# Substitutions in a minibinder against a DUF72 domain-containing protein

The target is a DUF72 domain-containing protein from Lactobacillaceae.

Target sequence: MINIGLTTFADHPDLSVNGGKTARLSEYSSHFPIVEMDTPFYAIPRQSTLEHWQNQAPDNFQFILKANQLMTQHDVAKGDPVPNEDRIESFKEYLRAIQPLVNSTQLKTVLFQFPPTFKLDVDAIEYLRRVREYMGGLSVSVEFRDDSWYANEVRDDVRNYFKELEFTLVAPDEPHTLNVGVPFEPIVTNEHLIFLRLHGRNVKGWTNPTGNWRTERTLYNYSEDELQEIAQLAKQLDQQTEEVIIIFNNNAGHDAAKNALRLKEILGIEYDDLSPLQMDLF

Starting binder sequence: SEEYERRKKEHEEALKNIKTLKEYREYAKKQIAEVDEENKKGPESKQRLYVLLLILLDRVLIAVERAERQ

Folding the sequences together gives this model.
Amino acid sequence: MINIGLTTFADHPDLSVNGGKTARLSEYSSHFPIVEMDTPFYAIPRQSTLEHWQNQAPDNFQFILKANQLMTQHDVAKGDPVPNEDRIESFKEYLRAIQPLVNSTQLKTVLFQFPPTFKLDVDAIEYLRRVREYMGGLSVSVEFRDDSWYANEVRDDVRNYFKELEFTLVAPDEPHTLNVGVPFEPIVTNEHLIFLRLHGRNVKGWTNPTGNWRTERTLYNYSEDELQEIAQLAKQLDQQTEEVIIIFNNNAGHDAAKNALRLKEILGIEYDDLSPLQMDLF
Amino acid sequence: SEEYERRKKEHEEALKNIKTLKEYREYAKKQIAEVDEENKKGPESKQRLYVLLLILLDRVLIAVERAERQ
Repeated sequence: MINIGLTTFADHPDLSVNGGKTARLSEYSSHFPIVEMDTPFYAIPRQSTLEHWQNQAPDNFQFILKANQLMTQHDVAKGDPVPNEDRIESFKEYLRAIQPLVNSTQLKTVLFQFPPTFKLDVDAIEYLRRVREYMGGLSVSVEFRDDSWYANEVRDDVRNYFKELEFTLVAPDEPHTLNVGVPFEPIVTNEHLIFLRLHGRNVKGWTNPTGNWRTERTLYNYSEDELQEIAQLAKQLDQQTEEVIIIFNNNAGHDAAKNALRLKEILGIEYDDLSPLQMDLF
Repeated sequence: SEEYERRKKEHEEALKNIKTLKEYREYAKKQIAEVDEENKKGPESKQRLYVLLLILLDRVLIAVERAERQ
């Protein structure tokens, strides 16, 4: 099955029933069965925040949660590493915080998006093993930003290692030029889950930012031809796994919702048990 | 590489002589520690060899843990 969603539920004015600047989760979940929440990357949420989300969506609605920046070594990448005790505590705190979604079976996967400095080496391999240990039986999806993980001479070994760890290797769609970025290359490592994460193909925003790099990186409108190609790829991948998840992260120009709705239409998908879109009073 | 393939064959032969989950775990932990020590002393040009050996050995530990859960 192919499940389409976006990063965040709120930053999509096209989904707001009353034309507001933001959408409610109840409005978002009338269109899509899944959302990726990236806010845990910056601050581990309170359980009450997750319980509030659950109350705003159908019982079968699914969440992807981005792992915290300490769990993905973004402190190391910034040159300000925390003590190992603090890193271990970040895993413990995160696991406690996410329990409402675990207990309701609404946590699809935890997204470990690593920084570009997380390269294929001995330390990285040992860390991935540690991640499996700390996460226990939870679904883990991994996104790399360095192309060393995709080198031809290691590709089969990395794929088989991910299969053994029961990790999903995320296929990011991002600019890729001359050893910068990761190729858009779905590698199937999990028969239960394939995860495509679409950031957009804005080469200038990724390689030459003018000060607001987050906005510039995700400023992209997928063309009809690109969406048709993604649809064909998704259909082919769906034959190799139980579930294909496609998350649009091209939010800066508010194109993500439009692109996702168009992809849903191209694929001819009708999701069951979505939230009602504006109930009729009579 | 020739060295990786030689060491992979040695690993596979060693596994044939192991019978218990405890023995698999002890073998893998010992071999990982040896690879870690080699990496500390070895040239950067062997980094890929050590990565591949660790992947091979970690797969043993993962298989042991899976068997213990069942």

All structures and binding outcomes below are computed predictions, and none has been measured experimentally.

## 1. Q47D

Gln47, in helix 3 of the binder, rests against target Asp121. Q47D is judged a heavy loss for predicted binding, and the starting design remains the baseline.

The mutant cannot be placed reliably on the target, so its contacts are unknown. A likely cause is repulsion between the new carboxylate and that of target Asp121.

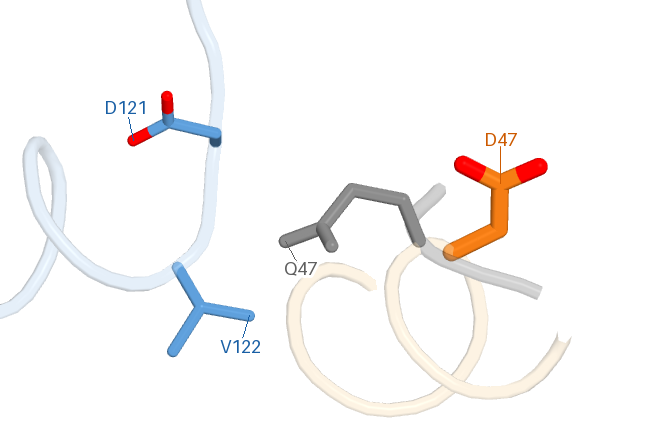
Q47D laid onto the starting pose, with the old side chain in gray, the new one in orange, and target Asp121 and Val122 in blue. Dashes in these pictures mark polar contacts in a single prediction; some don't hold up in repeat predictions, and the text doesn't count them.

## 2. Q47K

The same binder glutamine, lying against target Asp121, is changed to lysine. The verdict on predicted binding is an improvement, and Q47K enters the baseline.

Lys47 makes no persistent contact itself. Further along the helix, binder Leu54 and Ile55 gain packing against target Ile125 and Asp157, respectively, and binder Asp58 forms a salt bridge with target Arg129. Together with Q47D, this suggests that positive charge suits the surroundings of target Asp121 even without direct pairing.

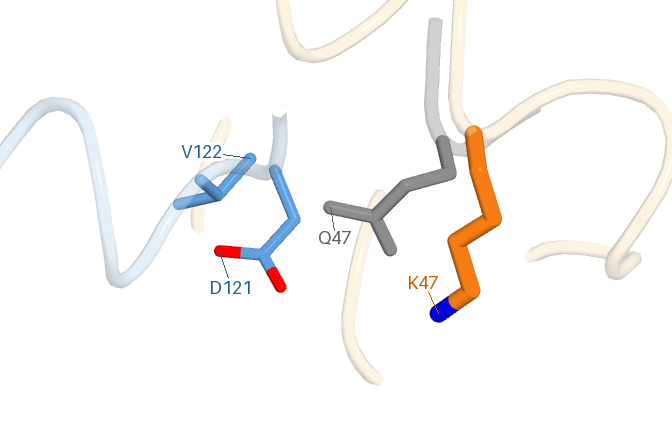
Q47K, shown with target Asp121 and Val122.

## 3. D58A

Binder Asp58, in helix 3, lies against target Arg129 and Tyr161, forming a salt bridge with the former and a hydrogen bond with the latter. Following D58A, predicted binding is essentially unaltered, and the substitution is not kept.

Ala58 loses the polar interactions but still touches target Tyr161, while binder Leu61 now meets target Arg129. This packing, and the lower cost of removing water from alanine, may offset the loss.

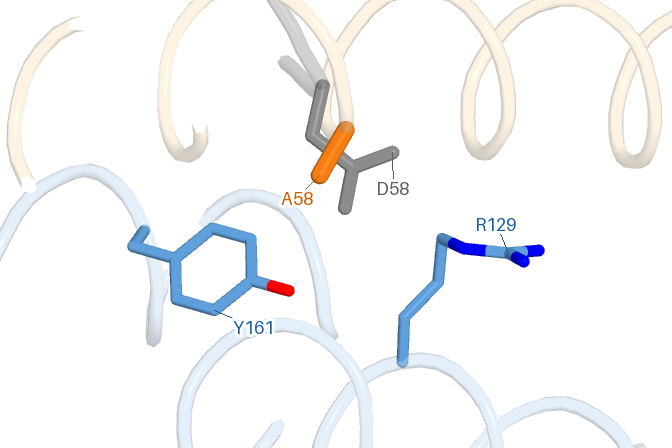
D58A, shown with target Arg129 and Tyr161.

## 4. Y50E

Here Y50E is examined, replacing a binder tyrosine in helix 3 that only grazes target Val122. Predicted binding is greatly diminished, so Tyr50 stays.

No dependable binding pose emerges, and losing so light a contact hardly explains this. Glutamate may bring unwelcome negative charge near target Asp121, or the aromatic ring may support the binder's own fold.

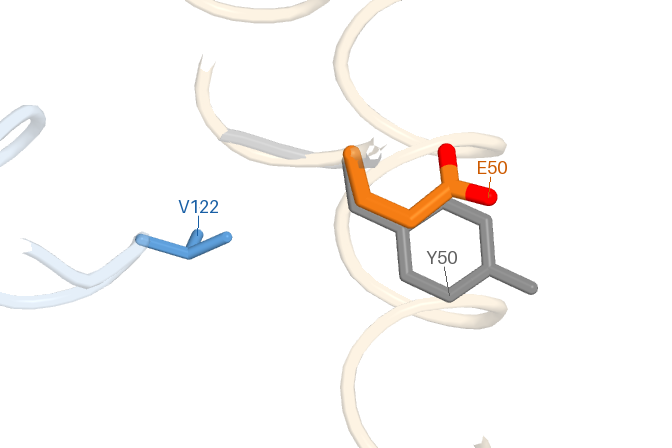
Y50E, shown with target Val122.

## 5. R59H

Binder Arg59 extends from helix 3 across target Asn160, Tyr161 and Glu164, forming a salt bridge with the glutamate. With R59H in place, the binder is predicted to fall far short of the baseline, and Arg59 is retained.

His59 still touches target Tyr161 and Glu164 but loses Asn160 and the salt bridge. Binder Leu52, Ile55 and Ile62 also lose contact with target Val154, Asp157 and Leu165, respectively. A short, mostly neutral ring probably stands in poorly for a long, flexible cation, unsettling the packing along the helix.

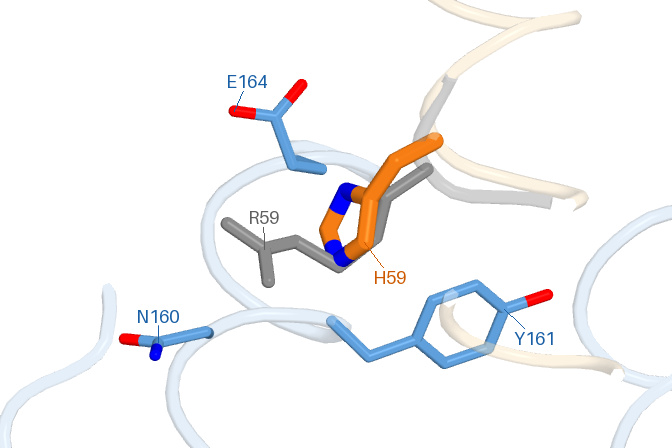
R59H, shown with target Asn160, Tyr161 and Glu164.

## 6. R66Y

Near the end of helix 3, binder Arg66 forms salt bridges with target Glu164 and Glu166 and a hydrogen bond to the Glu164 backbone. R66Y counts as a loss for predicted binding and is set aside.

Tyr66 finds no lasting partner. Binder Ile55 also parts from target Asp157, and binder Arg59 from target Asn160 and Tyr161. A neutral ring presumably cannot anchor the helix to this acidic patch as arginine does.

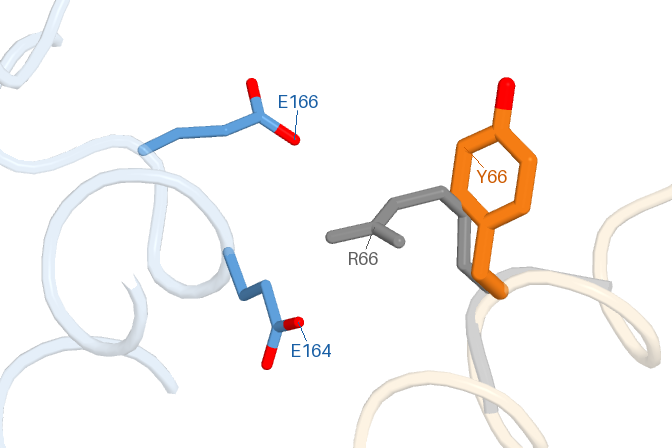
R66Y, shown with target Glu164 and Glu166.

## 7. D36L

Binder Asp36, in helix 2, brushes target Val122 and, in the starting structure, lies near the like-charged target Glu126. For D36L, the computed verdict is improved binding, and the substitution joins Q47K in the baseline.

Leu36 touches target Val122 and Glu126 only lightly, and the salt bridge from binder Arg59 to target Glu164 is lost. Relief of charge repulsion is therefore a likelier explanation than added packing.

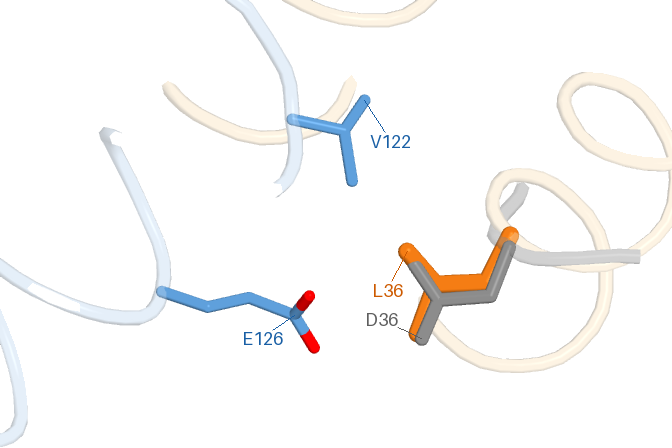
D36L, shown with target Val122 and Glu126.

## 8. I62W

Binder Ile62, in helix 3, sits among target Arg129, Tyr161, Glu164 and Leu165. Following I62W, predicted binding is sharply reduced, and the baseline stands.

Trp62 keeps target Leu165 but otherwise shifts to target Arg132 and Glu133. Binder Glu65 loses its salt bridge with target Arg129, and binder Arg59 leaves target Asn160, although binder Arg69 gains a salt bridge with target Glu166. The indole appears too bulky for the space that isoleucine fills.

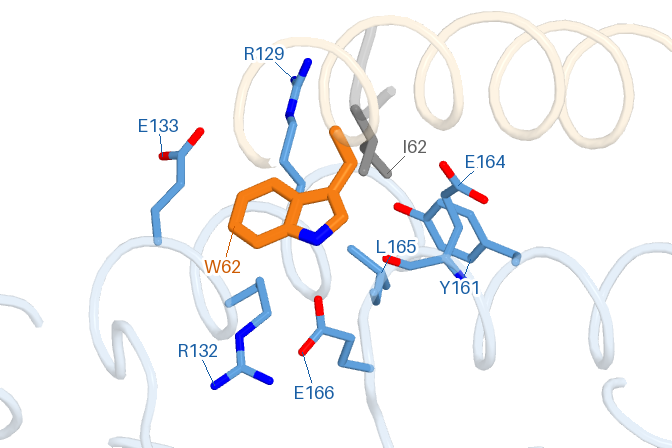
I62W, shown with target Arg129, Arg132, Glu133, Tyr161, Glu164, Leu165 and Glu166.

## 9. R48M

This mutant tests R48M in helix 3, where the binder arginine lies against target Glu153 and Val154 and pairs with the Glu153 charge. Modelled binding is largely unaffected, and Arg48 stays.

Met48 gives up the salt bridge and settles against target Leu120 and Val154. Hydrophobic contact seems to compensate for the lost ion pair.

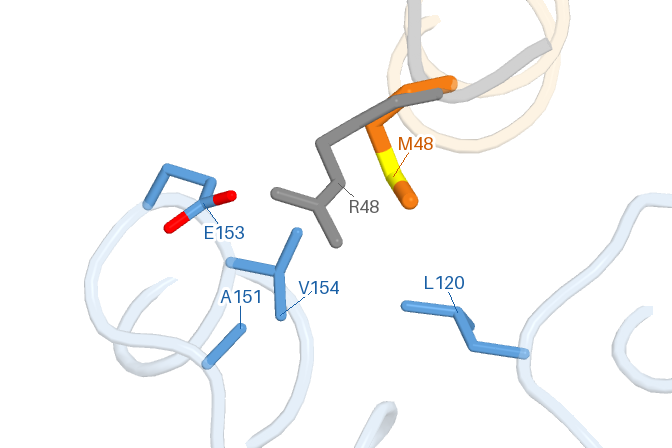
R48M, shown with target Leu120, Ala151, Glu153 and Val154.

## 10. A67E

Binder Ala67, late in helix 3, has no consistent contact with the target. With A67E in place, the binder roughly matches the baseline in predicted binding, and the change is not adopted.

Glu67 is likewise unengaged, which probably explains why the added charge is tolerated.

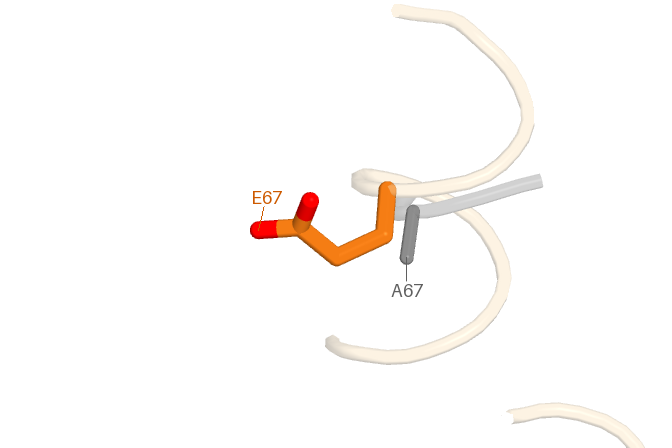
A67E, with no target residue near enough to draw.

## 11. Y24K

Binder Tyr24 lies in helix 2 and makes no sustained contact with the target. Y24K rates as a gain for predicted binding and is carried into the baseline.

Lys24 also stays off the interface. Binder Leu36 now packs against target Val122, and binder Arg59 regains its salt bridge with target Glu164, while binder Arg48 and Ile62 lose packing against target Glu153 and Tyr161, respectively. These shifts do not clearly explain the gain, which may reflect the binder's fold or overall charge.

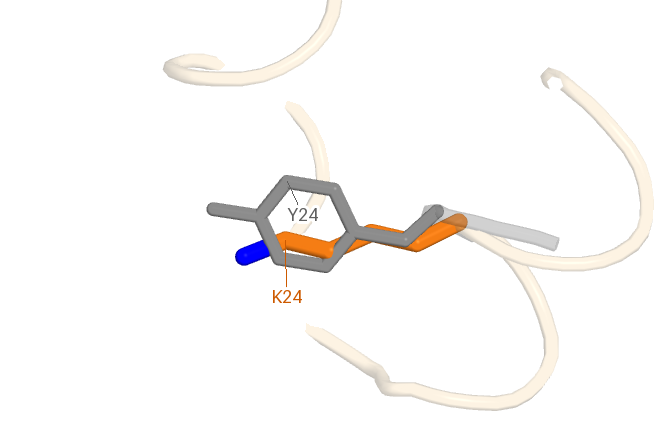
Y24K, with no target residue near enough to draw.

## 12. K46L

Binder Lys46, early in helix 3, has no regular partner on the target. The verdict for K46L is that predicted binding holds steady, so the baseline is unchanged.

Leu46 finds no partner either, suggesting that this side chain contributes little to the interface.

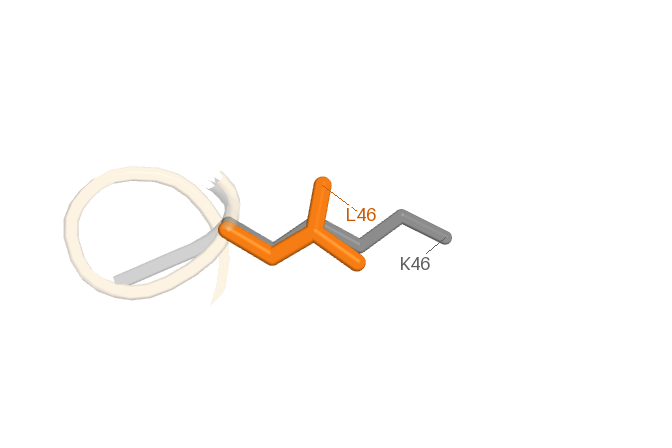
K46L, with no target residue near enough to draw.

## 13. R59K

In the baseline, binder Arg59 contacts target Asn160 and Tyr161 and both packs and forms a salt bridge with target Glu164. Following R59K, computed binding is about the same, and arginine is kept.

Lys59 retains packing against target Tyr161 and Glu164 but loses Asn160 and the salt bridge. Binder Arg48 regains packing against target Glu153, and binder Tyr4 loses its hydrogen bond to target Asp157. Histidine loses the same local contacts yet fares far worse, so length, flexibility or positive charge probably matters more than the salt bridge itself.

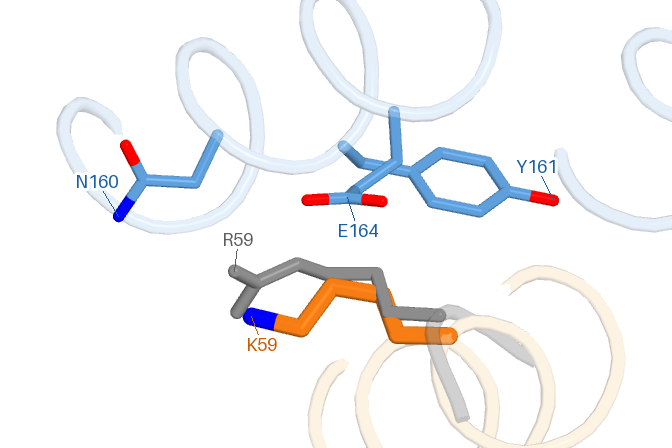
R59K, shown with target Asn160, Tyr161 and Glu164.

## 14. Y4P

Here Y4P is examined in helix 1, where the binder tyrosine forms a hydrogen bond with target Asp157. Predicted binding is little affected, and the substitution is not retained.

Pro4 does not engage the target, but binder Lys8 forms a salt bridge with target Asp157, possibly replacing the lost bond. Proline is also generally less disruptive near the start of a helix.

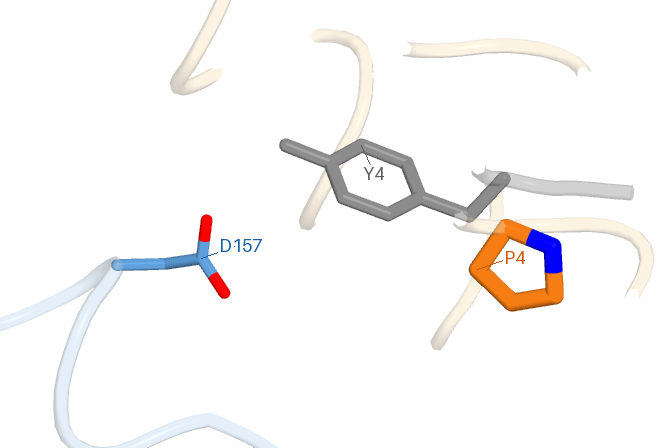
Y4P, shown with target Asp157.

## Best design and target preferences

The best design carries Y24K+D36L+Q47K. It is predicted to bind far better than the starting design, with a confidently modelled interface.

Final binder sequence: SEEYERRKKEHEEALKNIKTLKEKREYAKKQIAEVLEENKKGPESKKRLYVLLLILLDRVLIAVERAERQ

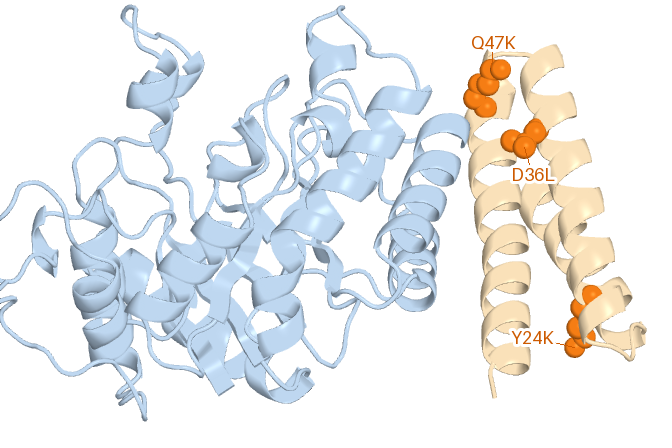
The final complex, with the target in pale blue, the binder in pale orange and the Y24K+D36L+Q47K side chains as orange spheres.

The predictions favor an interface carried by binder helix 3. Its aliphatic Val51, Leu52, Leu54, Ile55 and Ile62 cover a target surface that includes Leu120, Val122, Ile125, Val154, Tyr161 and Leu165. Of these binder positions only 62 is varied, and there isoleucine is strongly preferred to tryptophan.

Around this core, the predictions favor side chains compatible with the target's acidic residues. In the binder, these are lysine at 47, arginine or lysine at 59, arginine at 66, and leucine rather than aspartate at 36. Lysine at 24 also helps, apparently indirectly. Position 48 accepts arginine or methionine, position 58 accepts aspartate or alanine, and positions 4, 46 and 67 tolerate the substitutions tried.

The predictions argue against acidic side chains at binder positions 47 and 50, histidine at 59, tryptophan at 62 and tyrosine at 66.